# A nanobody against a BlaI/MecI/CopY family regulator

A valine on a target loop marks this site, with side chains from the starting nanobody's CDR1 and CDR3 gathered around it. The target is a BlaI/MecI/CopY family transcriptional regulator from Congzhengia.

Target: MAQNQEISGAELTVMKALWQGNCPMKVQDVCDALSGSKWKYKTVATLLLRLEEKGAVICQKDGRTNCYTPVLDKEEYTKAQTKNFVQKLYNGSAKALAVSLFQSDDMTKDDIEEIRRLFDL

Starting nanobody: QVQLVESGGGLVQAGGSLRLSCAASRRTLGPFIIAWFRQAPGKEREFVAKINWNDGSTTYGDSVKGRFTISRDNAEYLVYLQMDSLKPEDTAVYYCAAGSALSTSSSVRTFPYWGQGTQVTVSS

Modelled complex:
Amino acid sequence: MAQNQEISGAELTVMKALWQGNCPMKVQDVCDALSGSKWKYKTVATLLLRLEEKGAVICQKDGRTNCYTPVLDKEEYTKAQTKNFVQKLYNGSAKALAVSLFQSDDMTKDDIEEIRRLFDL
Amino acid sequence: QVQLVESGGGLVQAGGSLRLSCAASRRTLGPFIIAWFRQAPGKEREFVAKINWNDGSTTYGDSVKGRFTISRDNAEYLVYLQMDSLKPEDTAVYYCAAGSALSTSSSVRTFPYWGQGTQVTVSS
Repeated sequence: MAQNQEISGAELTVMKALWQGNCPMKVQDVCDALSGSKWKYKTVATLLLRLEEKGAVICQKDGRTNCYTPVLDKEEYTKAQTKNFVQKLYNGSAKALAVSLFQSDDMTKDDIEEIRRLFDL
Repeated sequence: QVQLVESGGGLVQAGGSLRLSCAASRRTLGPFIIAWFRQAPGKEREFVAKINWNDGSTTYGDSVKGRFTISRDNAEYLVYLQMDSLKPEDTAVYYCAAGSALSTSSSVRTFPYWGQGTQVTVSS
């Protein structure tokens, strides 16, 4: 029927906690990993439920407690999102993205020199 | 618990047909992609076909396009691979796999759940 819904920014934040954590994770484990985000337990639980409905995670019971494990692969998701970003904003030119990144205020001379050394340029 | 069990493999003459089945748990059948991969002796696993359980959309590997058909049976929780016009190079262990419907890749790494495989042998 309709295309699967995309992961929202809030949902991606939860996914990042799952990808970095020791899965399976309880809702409270995710909350603890996101302590800087100030999200309440119910908010995290709702996001995990939405992620499960979208097929990004699977829920398993450990006794009475719901535990979550990611199904969506981080590296493949990141690659797909980067490709889509390059296609939409740089007309498919990975070169144009790379130039934009090197011209960024966030890229120091030391960063550029390190990259040059890594690629033997 | 995502469980996948393949069946339907066997020996078949070149030019013949065979249908593989993949039985999946109910949890696999929601927002998941079900795929078939195959592995011939000494080779890497090769993508064969995939189906989105929810919308029925399909994707095929170039080597099987036009000869193989993937389909689903919602009532029986089954995914089928109909293999027609079989060639000796189709000889392989065929695996059923499951991954997130959010993934668009046919890469092995996007499928965390795998069956044990079923042997298909095509004799000349």

All structures and outcomes here are computed predictions about the interface, not measurements. Numbering is sequential along each chain and follows no antibody scheme. Every substitution is made in the working design, the best binder so far.

## The CDR1 and CDR3 footprint

Here p.Arg27Gly/p.Pro112Tyr is examined. Arg27 in CDR1 lies against target Ile58 and hydrogen-bonds to the Cys59 backbone, while Pro112 in CDR3 rests on target Val71. Predicted binding is diminished. No reliable pose emerges, and neither substitution can be singled out.

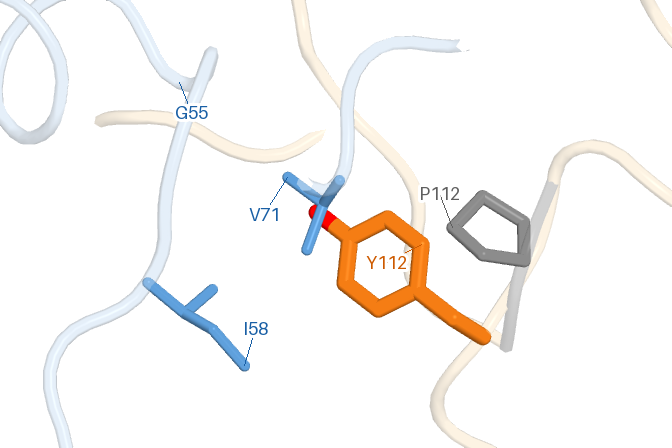
p.Pro112Tyr near target Gly55, Ile58 and Val71, with the old side chain gray, the new orange and the target's residues blue. Throughout, dashed lines are the polar contacts of just the one model drawn; the description keeps to bonds found in a majority of the models.

In CDR3, p.Leu102Tyr replaces a leucine nestled among target Gln5, Ile7, Lys54, Ala56 and Leu72. The mutant is predicted to be inferior to the working design. Its placement is uncertain, but a larger, polar-tipped ring may fit this partly nonpolar patch poorly.

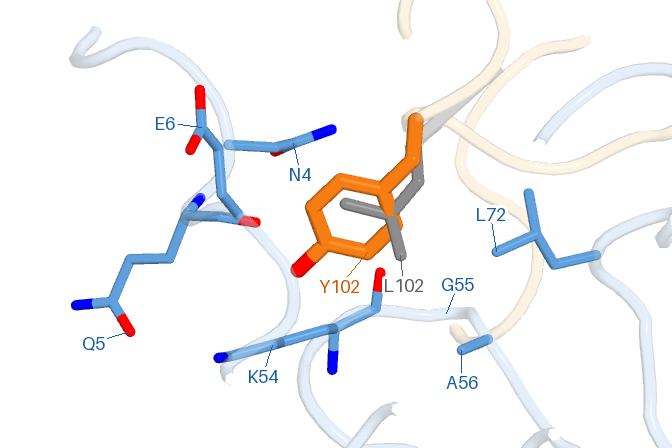
p.Leu102Tyr overlaid on the earlier pose, near target Gln5, Ala56 and Leu72.

## The rim of the site

In CDR2, p.Asn54Arg changes a residue with no lasting target contact. In short, the prediction is far better, and Arg54 is carried forward. The arginine only grazes target Gln3, and binder Pro31 loses contact with target Lys54, so the contacts do not explain the gain.

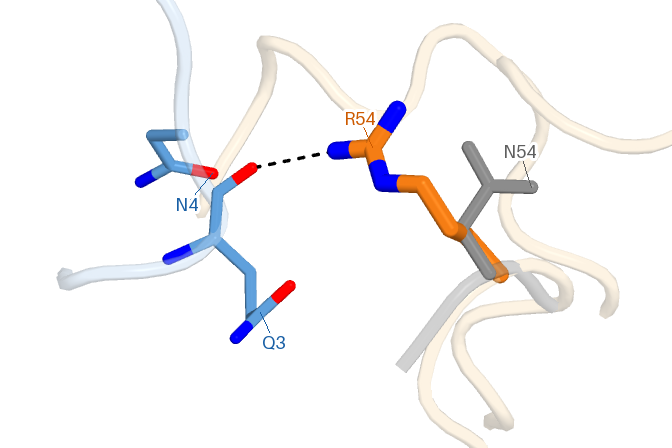
p.Asn54Arg near target Gln3 and Asn4.

Next is p.Thr110His, where the CDR3 threonine leans on Glu76 in a target helix. Modelled binding is greatly diminished. Histidine hardly meets the glutamate, suggesting that the compact threonine fits there more closely.

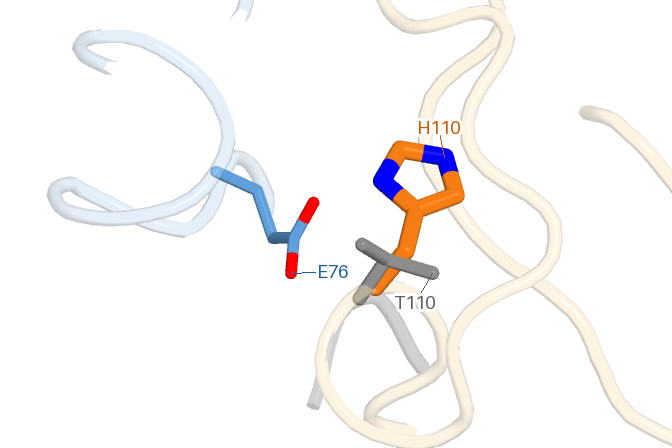
p.Thr110His beside target Glu76.

In CDR1, p.Arg26Leu replaces an arginine that forms a salt bridge with target Glu52 and lies along Ile58. The mutant is expected to bind less well than the working design. Leucine holds no stable contact, probably because it offers the carboxylate neither a charge nor a hydrogen bond.

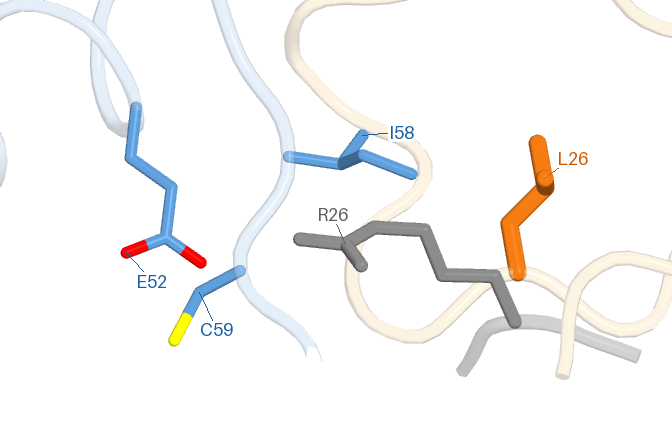
p.Arg26Leu near target Glu52, Ile58 and Cys59.

## CDR3 and its flanking loops

With p.Pro112Asp/p.Tyr113Trp, both CDR3 residues being replaced sit against target Val71. The computed verdict is much worse. The pose is unresolved; a charge beside the valine or an oversized ring could be responsible.

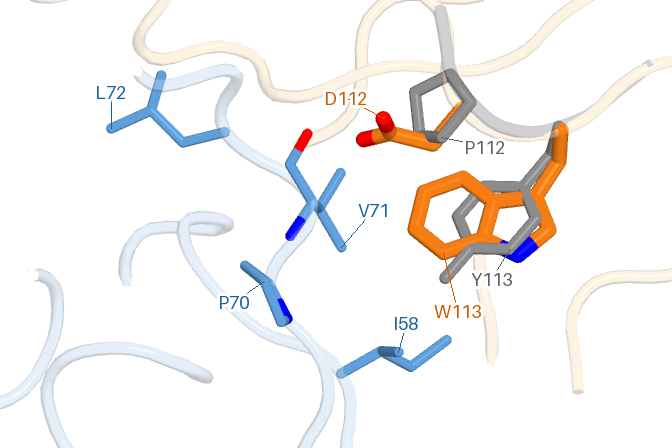
p.Pro112Asp/p.Tyr113Trp overlaid on the earlier pose, near target Ile58, Pro70, Val71 and Leu72.

Now p.Gly99Ser/p.Thr104Ser is examined, again in CDR3. Gly99 skims target Val71, and binder Thr104 has no regular partner. Predicted binding falls sharply, with no dependable pose to explain it. The loop may need glycine's small size or flexibility, but the substitutions are not tested separately.

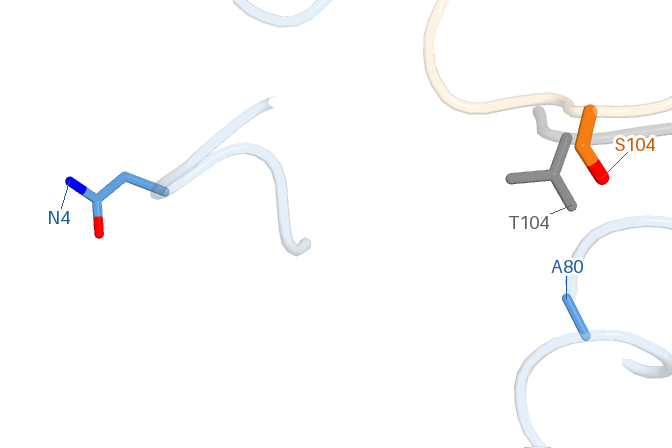
p.Thr104Ser near target Asn4 and Ala80.

The pair p.Arg54Asp/p.Leu102Tyr alters the arginine near target Gln3 and the leucine against target Ile7, Ala56 and Leu72. The mutant is predicted to be far inferior and cannot be placed reliably. Tyr102 is already unfavorable alone in the starting design, and reversing the charge at 54 may add to the cost.

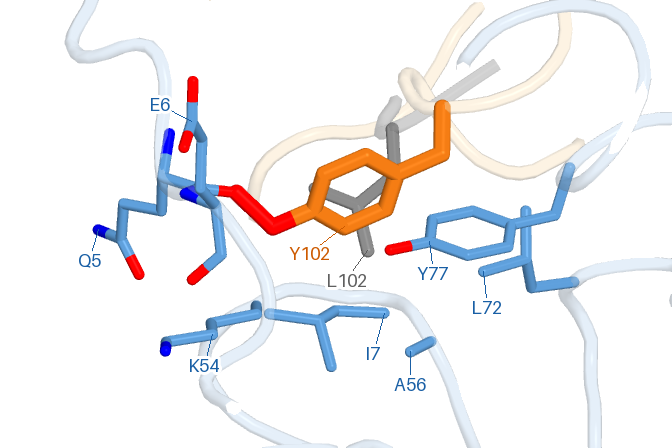
p.Leu102Tyr among target Ile7, Ala56, Leu72 and Tyr77.

In p.Leu29Ser/p.Arg54Asn, a CDR1 leucine without a consistent contact changes, and the arginine near target Gln3 reverts. The prediction, briefly, is far worse. The binder shifts: Ser29 hydrogen-bonds to target Glu52 and the Cys59 backbone, while binder Arg109 loses target Glu75 and its salt bridge to Asp73. Losing Arg54, the shift, or both may outweigh the new bonds.

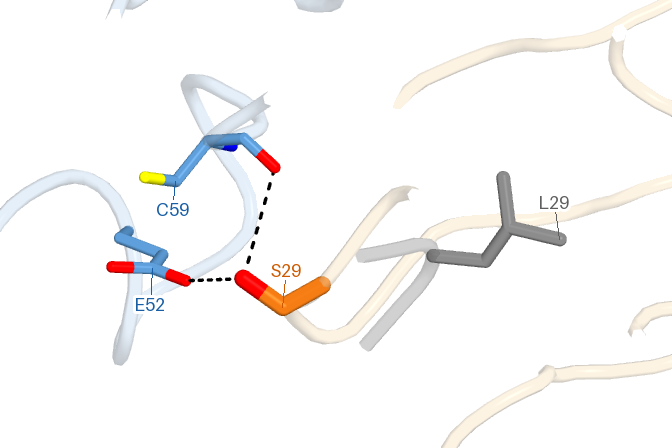
p.Leu29Ser near target Glu52 and Cys59, with the old binder overlaid on the new pose.

Consider p.Ser100Ile/p.Leu102Gln in CDR3. Ser100 hydrogen-bonds to the target's Gly55 backbone and touches Val71 and Leu72, while binder Leu102 occupies the neighboring patch. Computed binding is greatly reduced, and no clear pose results. Removing the hydroxyl and making position 102 polar are both plausible causes.

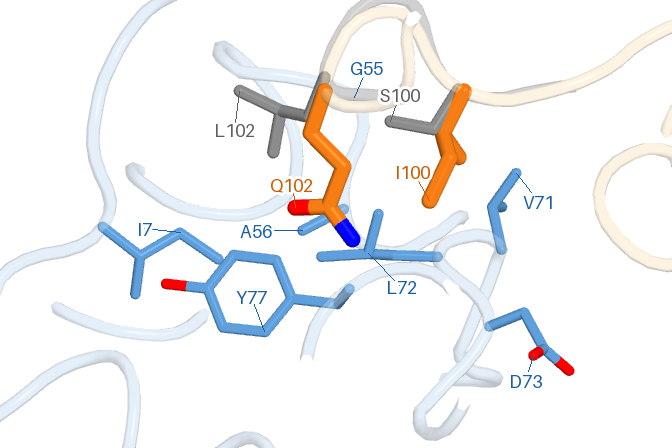
p.Ser100Ile/p.Leu102Gln overlaid on the earlier pose, near target Ile7, Gly55, Val71 and Leu72.

In CDR2, p.Asp55Asn neutralizes an aspartate that brushes target Gln3. Predicted binding is on par with the working design, which keeps Asp55. Asparagine finds no regular partner, so this peripheral charge seems to matter little.

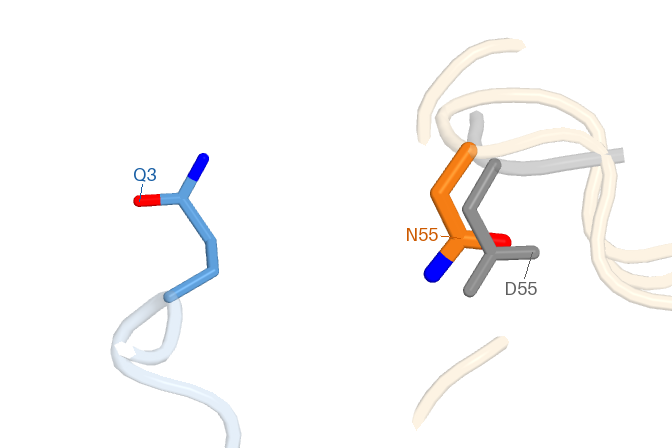
p.Asp55Asn near target Gln3.

With p.Ser100Thr, a methyl group is added to the serine bonded to the target's Gly55 backbone. The modelled result is much worse. No trustworthy pose is available, but threonine retains a hydroxyl, so crowding from its branch is a reasonable inference. Isoleucine at this position is branched too.

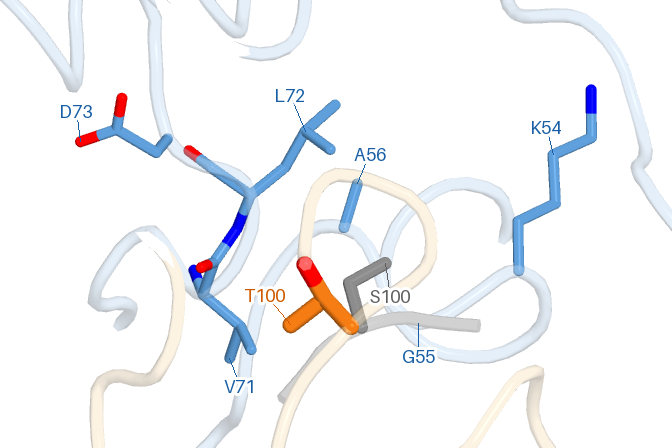
p.Ser100Thr overlaid on the earlier pose, near target Gly55, Val71 and Leu72.

## The target surfaces around Glu76 and Glu52

Here p.Ser105Lys replaces a CDR3 serine that hydrogen-bonds to target Glu76. Predicted binding is diminished. Lysine scarcely touches the glutamate despite its opposite charge, perhaps being too long for a gap that serine spans.

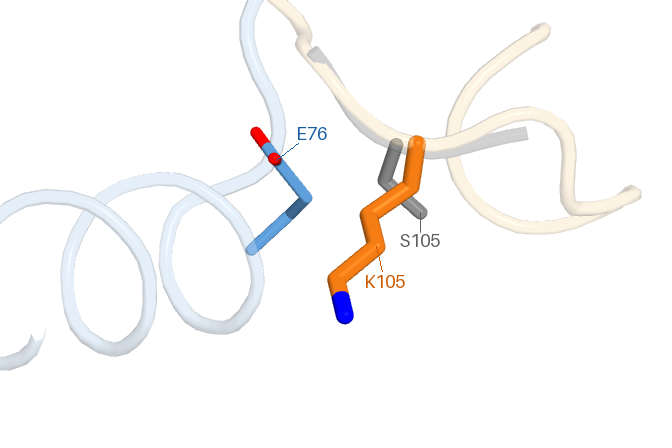
p.Ser105Lys beside target Glu76.

In CDR1, p.Arg26Tyr/p.Pro31Gly changes the arginine on target Glu52 and Ile58 and the proline on target Gly55. The mutant is predicted to be superior and becomes the working design. Tyr26 covers target Ile58 and hydrogen-bonds to Glu52 and the Cys59 backbone, whereas binder Gly31 makes only faint contact. Binder Arg27 gains a salt bridge to target Glu52, and binder Arg54 a hydrogen bond to the target's Glu53 backbone. Tyrosine may supply the polarity that leucine lacks, and glycine may let the loop settle, but their contributions cannot be separated.

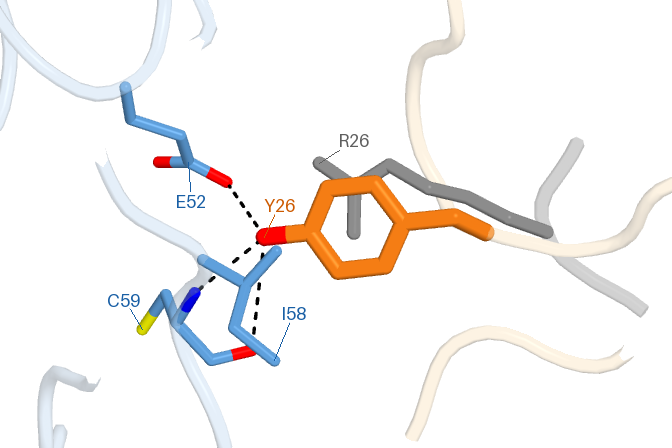
p.Arg26Tyr near target Glu52, Ile58 and Cys59.

The pair p.Tyr26Trp/p.Ser103Trp replaces that hydrogen-bonding tyrosine and a CDR3 serine that just reaches target Leu72. The computed verdict is far worse. Trp26 keeps target Ile58 but loses the hydrogen bonds, and Trp103 meets target Ala80. Binder Arg109 leaves target Asp73 and Glu75. Either bulky ring might disturb the fit.

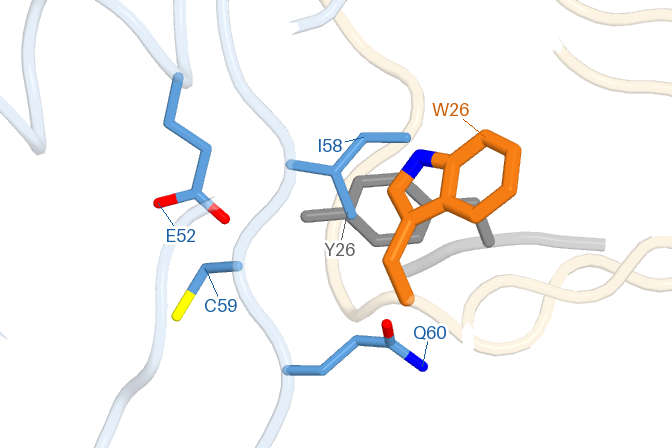
p.Tyr26Trp near target Glu52, Ile58, Cys59 and Gln60.

Now p.Thr28Asn/p.Ser103Leu is examined. Thr28 in CDR1 lightly touches target Glu52, as binder Ser103 does target Leu72. Predicted binding is enhanced, and both substitutions are kept. Asn28 hydrogen-bonds to target Glu52, and Leu103 settles against target Leu72, Glu76 and Tyr77. Binder Arg109 trades target Asp73 and Glu75 for a salt bridge with Glu76, close to the like-charged Lys79. Firming up either marginal contact could account for the gain.

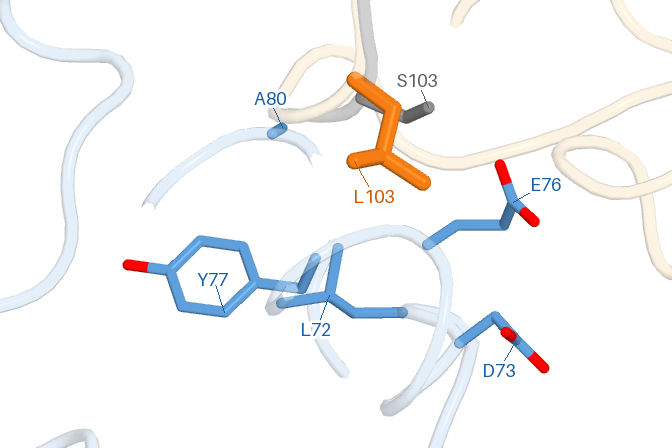
p.Ser103Leu near target Leu72, Glu76 and Tyr77.

In CDR1, p.Gly31Arg puts a long side chain where glycine skims target Glu53, Lys54 and Gly55. The mutant is predicted to be far inferior to the working design. Arg31 presses on those residues and hydrogen-bonds to target Gln5 and the Glu53 backbone. However, binder Arg54 loses its bond to that backbone, binder Phe32 leaves target Gly55, and binder Arg109 switches acidic partners. The new arginine may gain its contacts at its neighbors' expense.

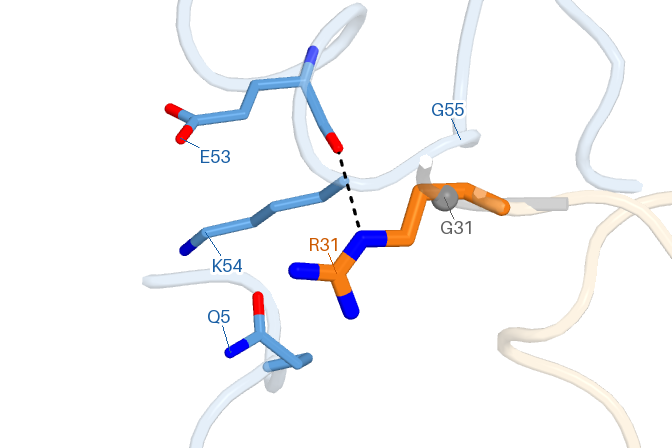
p.Gly31Arg near target Gln5, Glu53, Lys54 and Gly55.

## The whole interface

The best design carries p.Arg26Tyr/p.Thr28Asn/p.Pro31Gly/p.Asn54Arg/p.Ser103Leu. It is predicted to bind far better than the starting nanobody, with a confidently modelled interface.

Final nanobody: QVQLVESGGGLVQAGGSLRLSCAASYRNLGGFIIAWFRQAPGKEREFVAKINWRDGSTTYGDSVKGRFTISRDNAEYLVYLQMDSLKPEDTAVYYCAAGSALLTSSSVRTFPYWGQGTQVTVSS

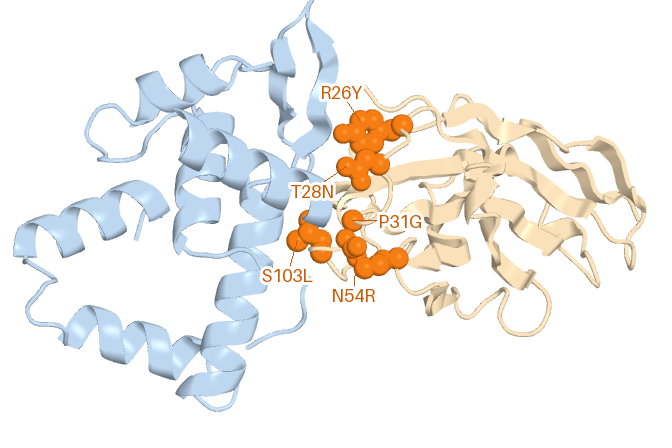
The final complex, with the target pale blue, the binder pale orange and side chains that differ from the start as orange spheres.

The predictions favor a closely fitted CDR3 around target Val71 and Leu72. That means a small serine at binder position 100 to bond to the target's Gly55 backbone, and leucines at 102 and probably 103 for nonpolar packing. Binder Phe32, Pro112 and Tyr113 remain against the valine. Near target Glu76, short hydroxyl side chains at binder positions 105 and 110 are preferred to lysine and histidine, respectively.

In CDR1, the favored combination offers hydrogen bonds to target Glu52 from binder Tyr26 and Asn28, covers target Ile58, and has glycine rather than arginine at 31. Arginine at CDR2 position 54 is strongly favored, though the reason is unclear. The predictions argue against extra bulk at 100 or 102, against leucine at 26, and against new contacts that displace existing ones.